Designing a minibinder against a DUF2442 protein

The target is a bacterial DUF2442 domain-containing protein, possibly one domain of it.

Target sequence: MFLQVTAAKYVNGYKIELSFNDGRHGIADLTDALSGPVFEPLNNESQFSDFRVDEELETIVWATGADMAPEYLYFQAFKDNKELQEQFRQWGYIHQ

The site combines acidic residues (E56, E58, D67, E71) with aromatic ones (F2, F39, Y72, W91, Y93) and stretches of loop backbone.

The starting binder, 86 residues long: MLTREEVNALIKRKAKELNAILRVKLRDKNGEVVGAFVAPIKDENGEPYEIPPELVPDGVFISDVRLYLPDDGNPGASYRSYYDLN

This is the structural model for those sequences.
């Protein structure tokens, strides 16, 4: 199965509520993910909230043109889920 | 659209410079998505990942190549180098 973002809704701050094609829903807090030249402009709530789900990329795309991997968004939304830790390790987002 | 060989060449070049997560879609000759996968561009031994031929059978092509940097700064960032080959 390949992972897809099916819906995304701005919450507040730098948080996005996400739905995925596996039926899971969760909130990703991206406060610490907005560094580097591509994402630095999104450290502004007006810019950060200006996104859409792109049907072809099947993930969120901001008006600046930046996007994030569905796998990374899934990790941020479900990082505390004990059943998913092996998957996050395989993706390279955790090392233990 | 790209061949398995073209993407493997990209992976070899990028694995010398950085760690990244490769994300690709697989499409048939009509442009329909028939699969997708992710993999770190370096294997457990630090060697460049090679996409196995069984993941890209005859009549299947690679598209939407993305490199995502799982570092301190921006592990989910889109990396534009995925079109270096053509």
């Amino acid at each position: 199965m390949f992972l897809q973002v099916t819906a995304a809704k701005y919450v507040n701050g730098y948080k996005i509520e996400l739905s995925f094609n596996d039926g899971r829903h969760g909130i990703a807090d991206l406060t610490d993910a907005l560094s580097g030249p591509v994402f630095e402009p999104l450290n502004n709530e007006s810019q950060f909230s200006d996104f859409r789900v792109d049907e072809e990329l099947e993930t969120i795309v901001w008006a600046t043109g930046a996007d994030m991997a569905p796998e990374y968004l899934y990790f941020q939304a479900f990082k505390d889920n004990k059943e998913l830790q092996e998957q996050f390790r395989q993706w390279g987002y955790i090392h233990q | 659209m790209l061949t398995r060989e073209e993407v493997n060449a990209l992976i070899k070049r990028k694995a010398k410079e950085l760690n990244a997560i490769l994300r690709v879609k697989l499409r048939d000759k009509n442009g329909e998505v028939v699969g997708a996968f992710v993999a770190p561009i370096k294997d457990e031994n630090g060697e460049p990942y090679e996409i196995p031929p069984e993941l890209v059978p005859d009549g299947v092509f690679i598209s939407d190549v993305r490199l995502y940097l799982p570092d301190d700064g921006n592990p989910g960032a889109s990396y534009r180098s995925y079109y270096d080959l053509n």

All structures and binding effects described here are computed, and none is an experimental result. Each trial makes one or two swaps in the template, the best binder so far.

What happens if V38Y and P40H enter the binder's second strand together?

Prediction: The pair destabilizes the complex. Binder V38 rests against target E71 and W91, while P40 grazes target Q90. The variant cannot be placed reliably. Two larger rings may crowd this patch, but neither swap can be blamed alone.

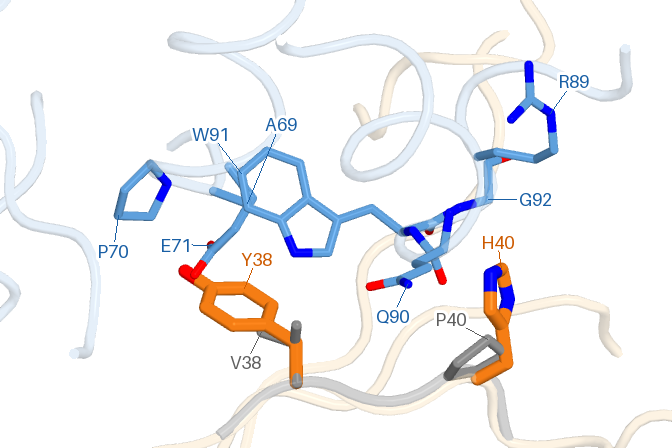
V38Y and P40H are laid onto the earlier pose near target E71, Q90 and W91, with old side chains gray, new ones orange and target residues blue. Each close-up shows one of several predicted models, with close polar atoms joined by dashes; some don't hold up in repeat predictions, and the text doesn't count them.

What does R23K do on the first strand?

Prediction: It destabilizes the complex. Binder R23 forms a salt bridge with target E71, lies against target P70 and hydrogen-bonds to the target's L3 backbone. Lysine yields no dependable pose. It keeps the charge, so arginine's reach and multiple hydrogen-bond donors probably matter.

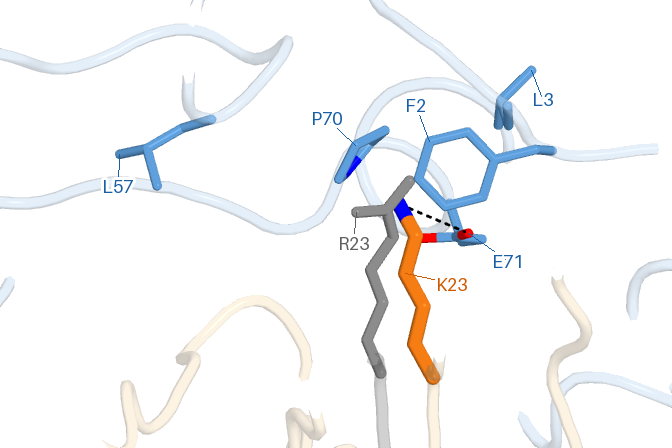
R23K is shown with target L3, P70 and E71.

How about V38T on the second strand, with S81H in a loop?

Prediction: Together they stabilize the complex, and both join the template. The pose shifts, and binder position 38 trades target E71 and W91 for F2. Binder R23 adds packing with target F2 and a salt bridge to E58, while binder R66 meets target L57. Position 81 makes no lasting contact before or after, and the credit cannot be divided between the swaps.

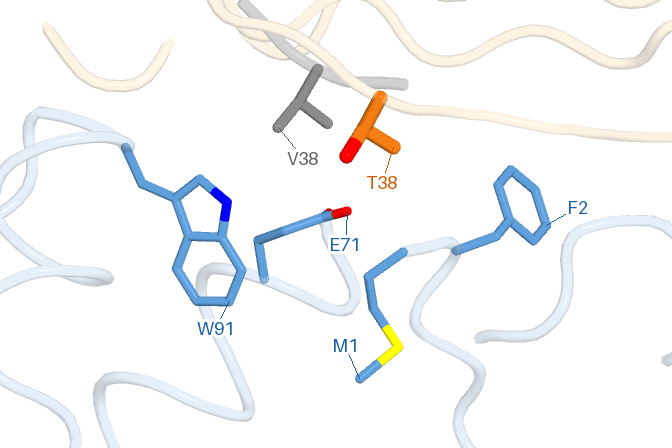
V38T appears beside target F2, E71 and W91.

What follows from A36L, also on the second strand?

Prediction: The complex is strongly destabilized. The methyl group of binder A36 sits against target F2, and with leucine the binding arrangement becomes uncertain. There may be little room beside that ring.

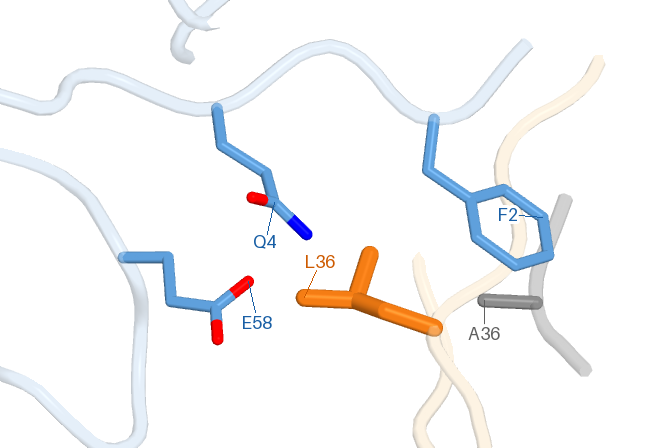
A36L is drawn with target F2, Q4 and E58.

And I21L, which moves a side-chain branch on the first strand?

Prediction: This strongly stabilizes the complex and is carried forward. Binder I21 touches target E71, W91 and Y93, and leucine keeps the first two. Binder T38 leaves target F2 to lie against E71 and hydrogen-bond with it. Leucine's shape may let both strands settle around that glutamate.

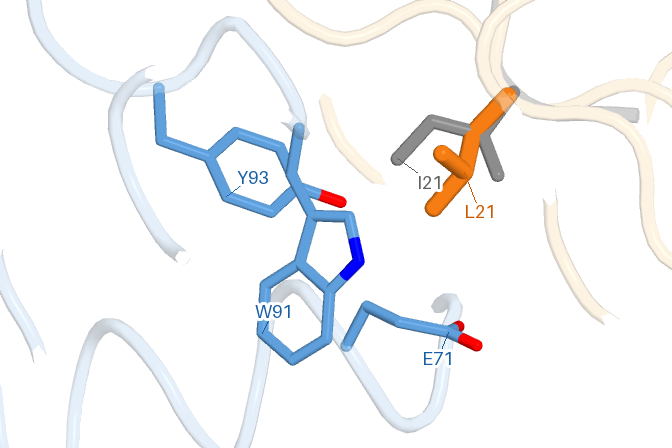
I21L is shown among target E71, W91 and Y93.

What if K25Y on the first strand accompanies D71S in a binder loop?

Prediction: The pair greatly destabilizes the complex. Binder K25 pairs with target E58 and hydrogen-bonds to the E56 backbone, while binder D71 only brushes target G92 and H95. No reliable pose emerges. Losing the positive charge is a plausible cause, although this trial does not isolate it.

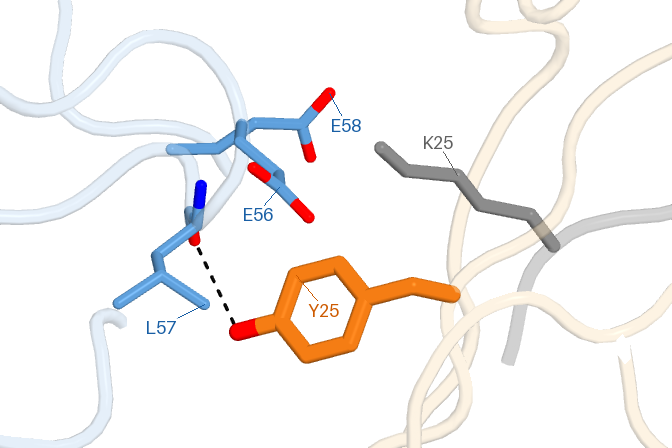
K25Y appears with target E56, L57 and E58.

How does an aromatic ring fare in L21Y?

Prediction: It destabilizes the complex sharply. Tyrosine hydrogen-bonds to target E71 but gives up leucine's contact with W91. Binder T38 moves from target E71 back to F2, and binder N74 loses target F39. The new bond apparently cannot repay the disturbed packing.

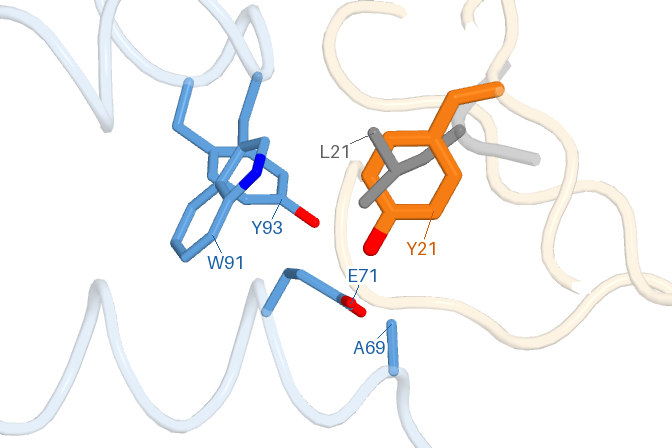
L21Y is drawn near target E71, W91 and Y93.

What about R66Y on the fourth strand?

Prediction: The swap destabilizes the complex. Either side chain leans on target L57. Binder L21 gains target Y93, but binder N74 and P75 lose target F39 and Y72. Looser loop packing, or less positive charge near an acidic surface, may be responsible.

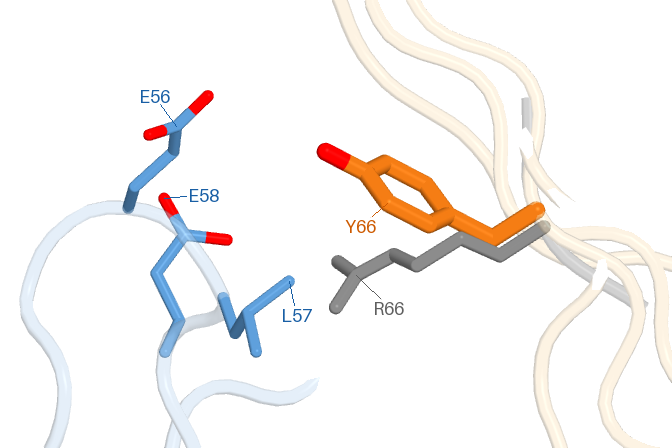
R66Y is shown beside target E56, L57 and E58.

Where does the shorter side chain of L21V lead?

Prediction: The complex is greatly destabilized. Binder L21 reaches target E71 and W91, whereas the valine variant has no trustworthy placement. Alongside isoleucine and tyrosine, this suggests that the position depends on both length and shape.

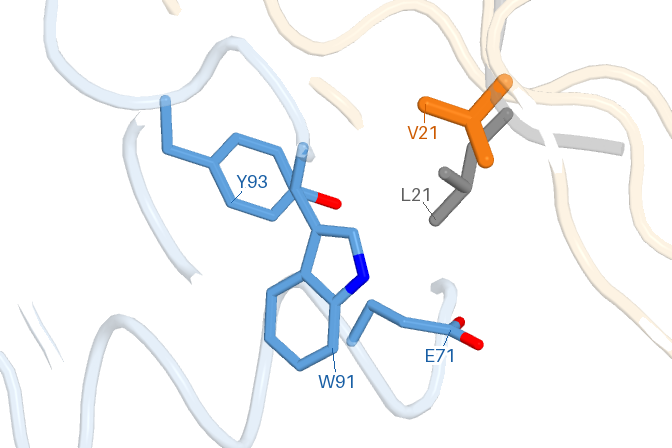
L21V appears among target E71, W91 and Y93.

What does the loop swap G76N bring?

Prediction: Stability is about unchanged, and the template keeps glycine. Its backbone hydrogen bond with target A69 gives way to glancing contacts with target M68, Y72 and Y93. Binder N74 loses target F39, but binder T38 gains a backbone bond to target M1, perhaps compensating.

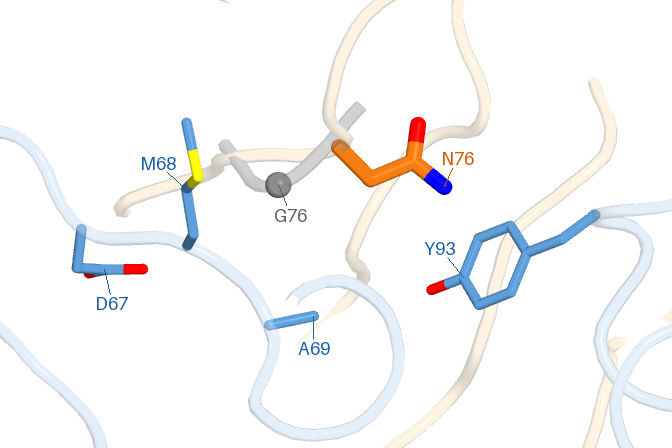
G76N is drawn with target M68, A69 and Y93.

How does the binder respond to A36V?

Prediction: Valine strongly destabilizes the complex. Alanine fits against target F2, but this variant cannot be positioned with confidence. Since leucine fares similarly, a tight space is the likely explanation.

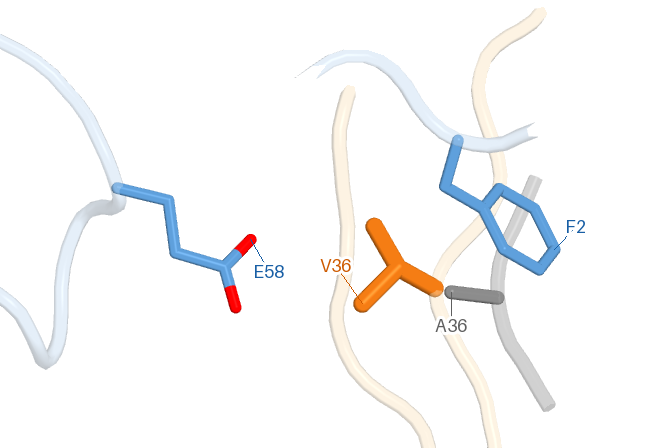
A36V is shown near target F2 and E58.

What comes of P70L in a binder loop?

Prediction: It stabilizes the complex and enters the template. Leucine lies against target Y93, as proline does, and binder P40 now packs against target W91. A longer nonpolar side chain or a freer backbone may improve the fit along this aromatic patch.

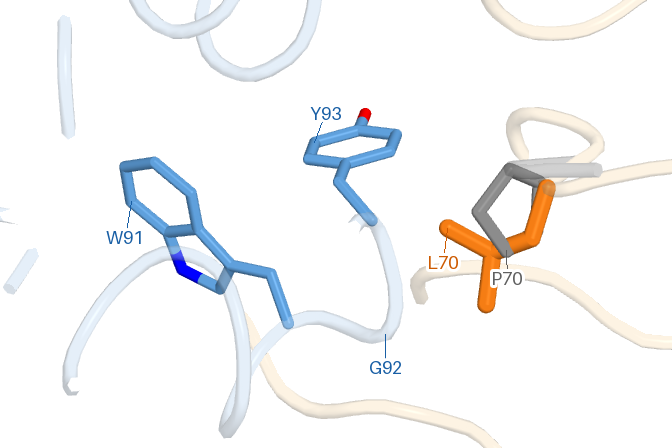
Binder P70L appears beside target W91, G92 and Y93.

What if T38V restores the binder's original valine?

Prediction: Stability stays much the same, so threonine remains. Valine cannot make the side-chain hydrogen bond to target E71, but it still touches that residue and adds target F2. Binder R23 loses its packing against target E71. In this template, the hydroxyl seems dispensable.

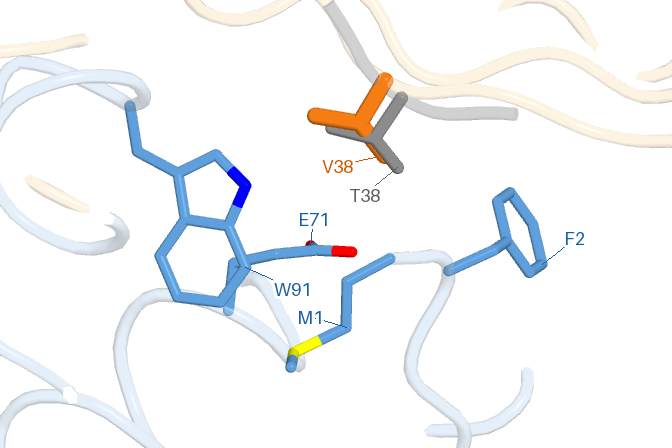
T38V is drawn with target F2, E71 and W91.

How does methionine do in R66M?

Prediction: The complex is destabilized. Arginine's packing against target L57 dwindles to a faint touch. Binder P40 loses target W91 and binder G76 loses its bond to target A69, though binder N74 gains target A33. Both neutral replacements do worse than arginine, consistent with a role for its charge.

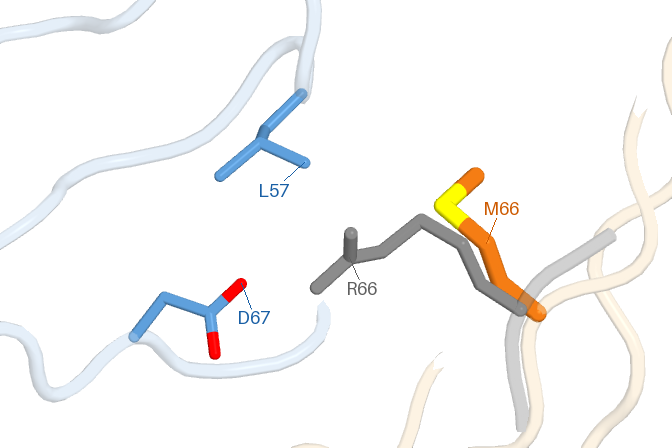
R66M is shown with target L57 and D67.

What happens when R23V is combined with H81N?

Prediction: These swaps strongly destabilize the complex. Binder R23 bridges to target E58 and E71, bonds to the target's L3 backbone and contacts its F2 and P70. Valine merely skims E71. Binder H81, which in this template hydrogen-bonds to target D67 and the G65 backbone, becomes an asparagine without a steady partner. Binder Y68 also shifts its packing from target D67 to target P70. Either swap could contribute.

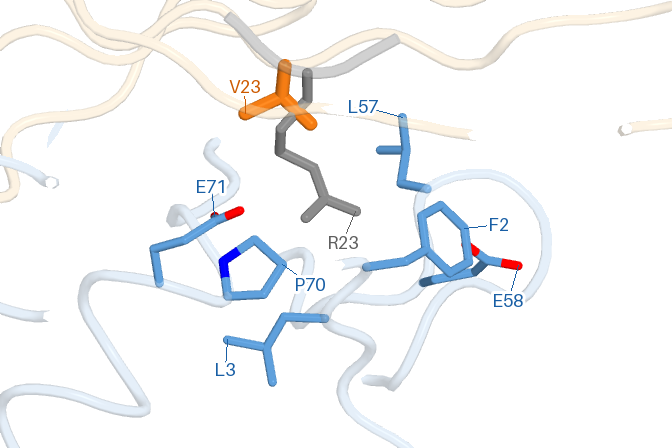
R23V appears among target F2, L3, E58, P70 and E71.

What does an added loop charge do in G73D?

Prediction: It leaves stability essentially level and is not adopted. Both residues hydrogen-bond to target S35 through their backbone, which may explain the tolerance.

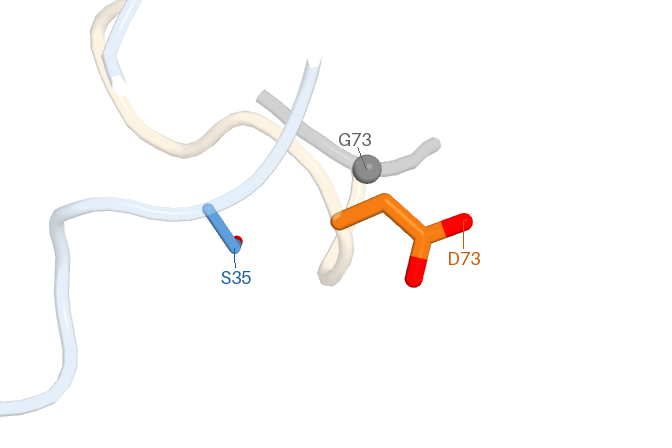
G73D is drawn beside target S35.

And Y68R on the fourth strand?

Prediction: Arginine greatly destabilizes the complex. Binder Y68 hydrogen-bonds to target D67 and lies along target D67, M68 and A69. The variant has no convincing pose. Positive charge, even near an aspartate, seems a poor substitute for the ring and its hydroxyl.

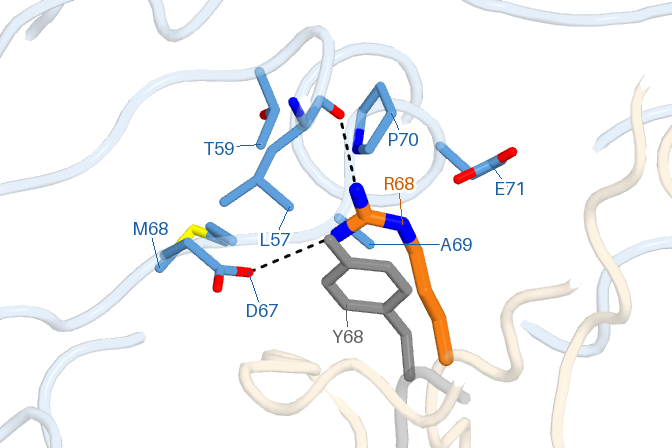
Y68R is shown with target D67, M68 and A69.

The best design carries I21L, V38T, P70L and S81H, and is predicted to form a far more stable complex than the starting binder.

Its sequence: MLTREEVNALIKRKAKELNALLRVKLRDKNGEVVGAFTAPIKDENGEPYEIPPELVPDGVFISDVRLYLLDDGNPGASYRHYYDLN

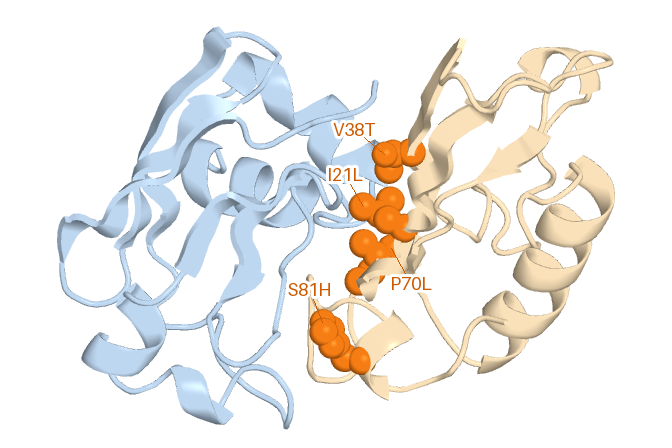
The final complex shows the target in pale blue, the binder in pale orange and side chains that differ from the start as orange spheres.

So what does this target want? The predictions favor positive charge facing its acidic surface: binder R23 between target E58 and E71, binder R66 near target L57, and probably binder K25 beside target E58. They also favor closely fitted shapes, with leucine at binder position 21 against target E71 and W91, alanine at 36 against target F2, tyrosine at 68 along the target's D67 loop, and leucine at 70 against target Y93.

Binder position 38 accepts threonine or valine, and the swaps tried at 73 and 76 are tolerated. Histidine at 81 makes modelled hydrogen bonds but is never tested alone. The predictions argue against enlarging binder A36, changing the size or branching of L21, replacing R23 even with lysine, neutralizing R66, or trading the ring of Y68 for a charge.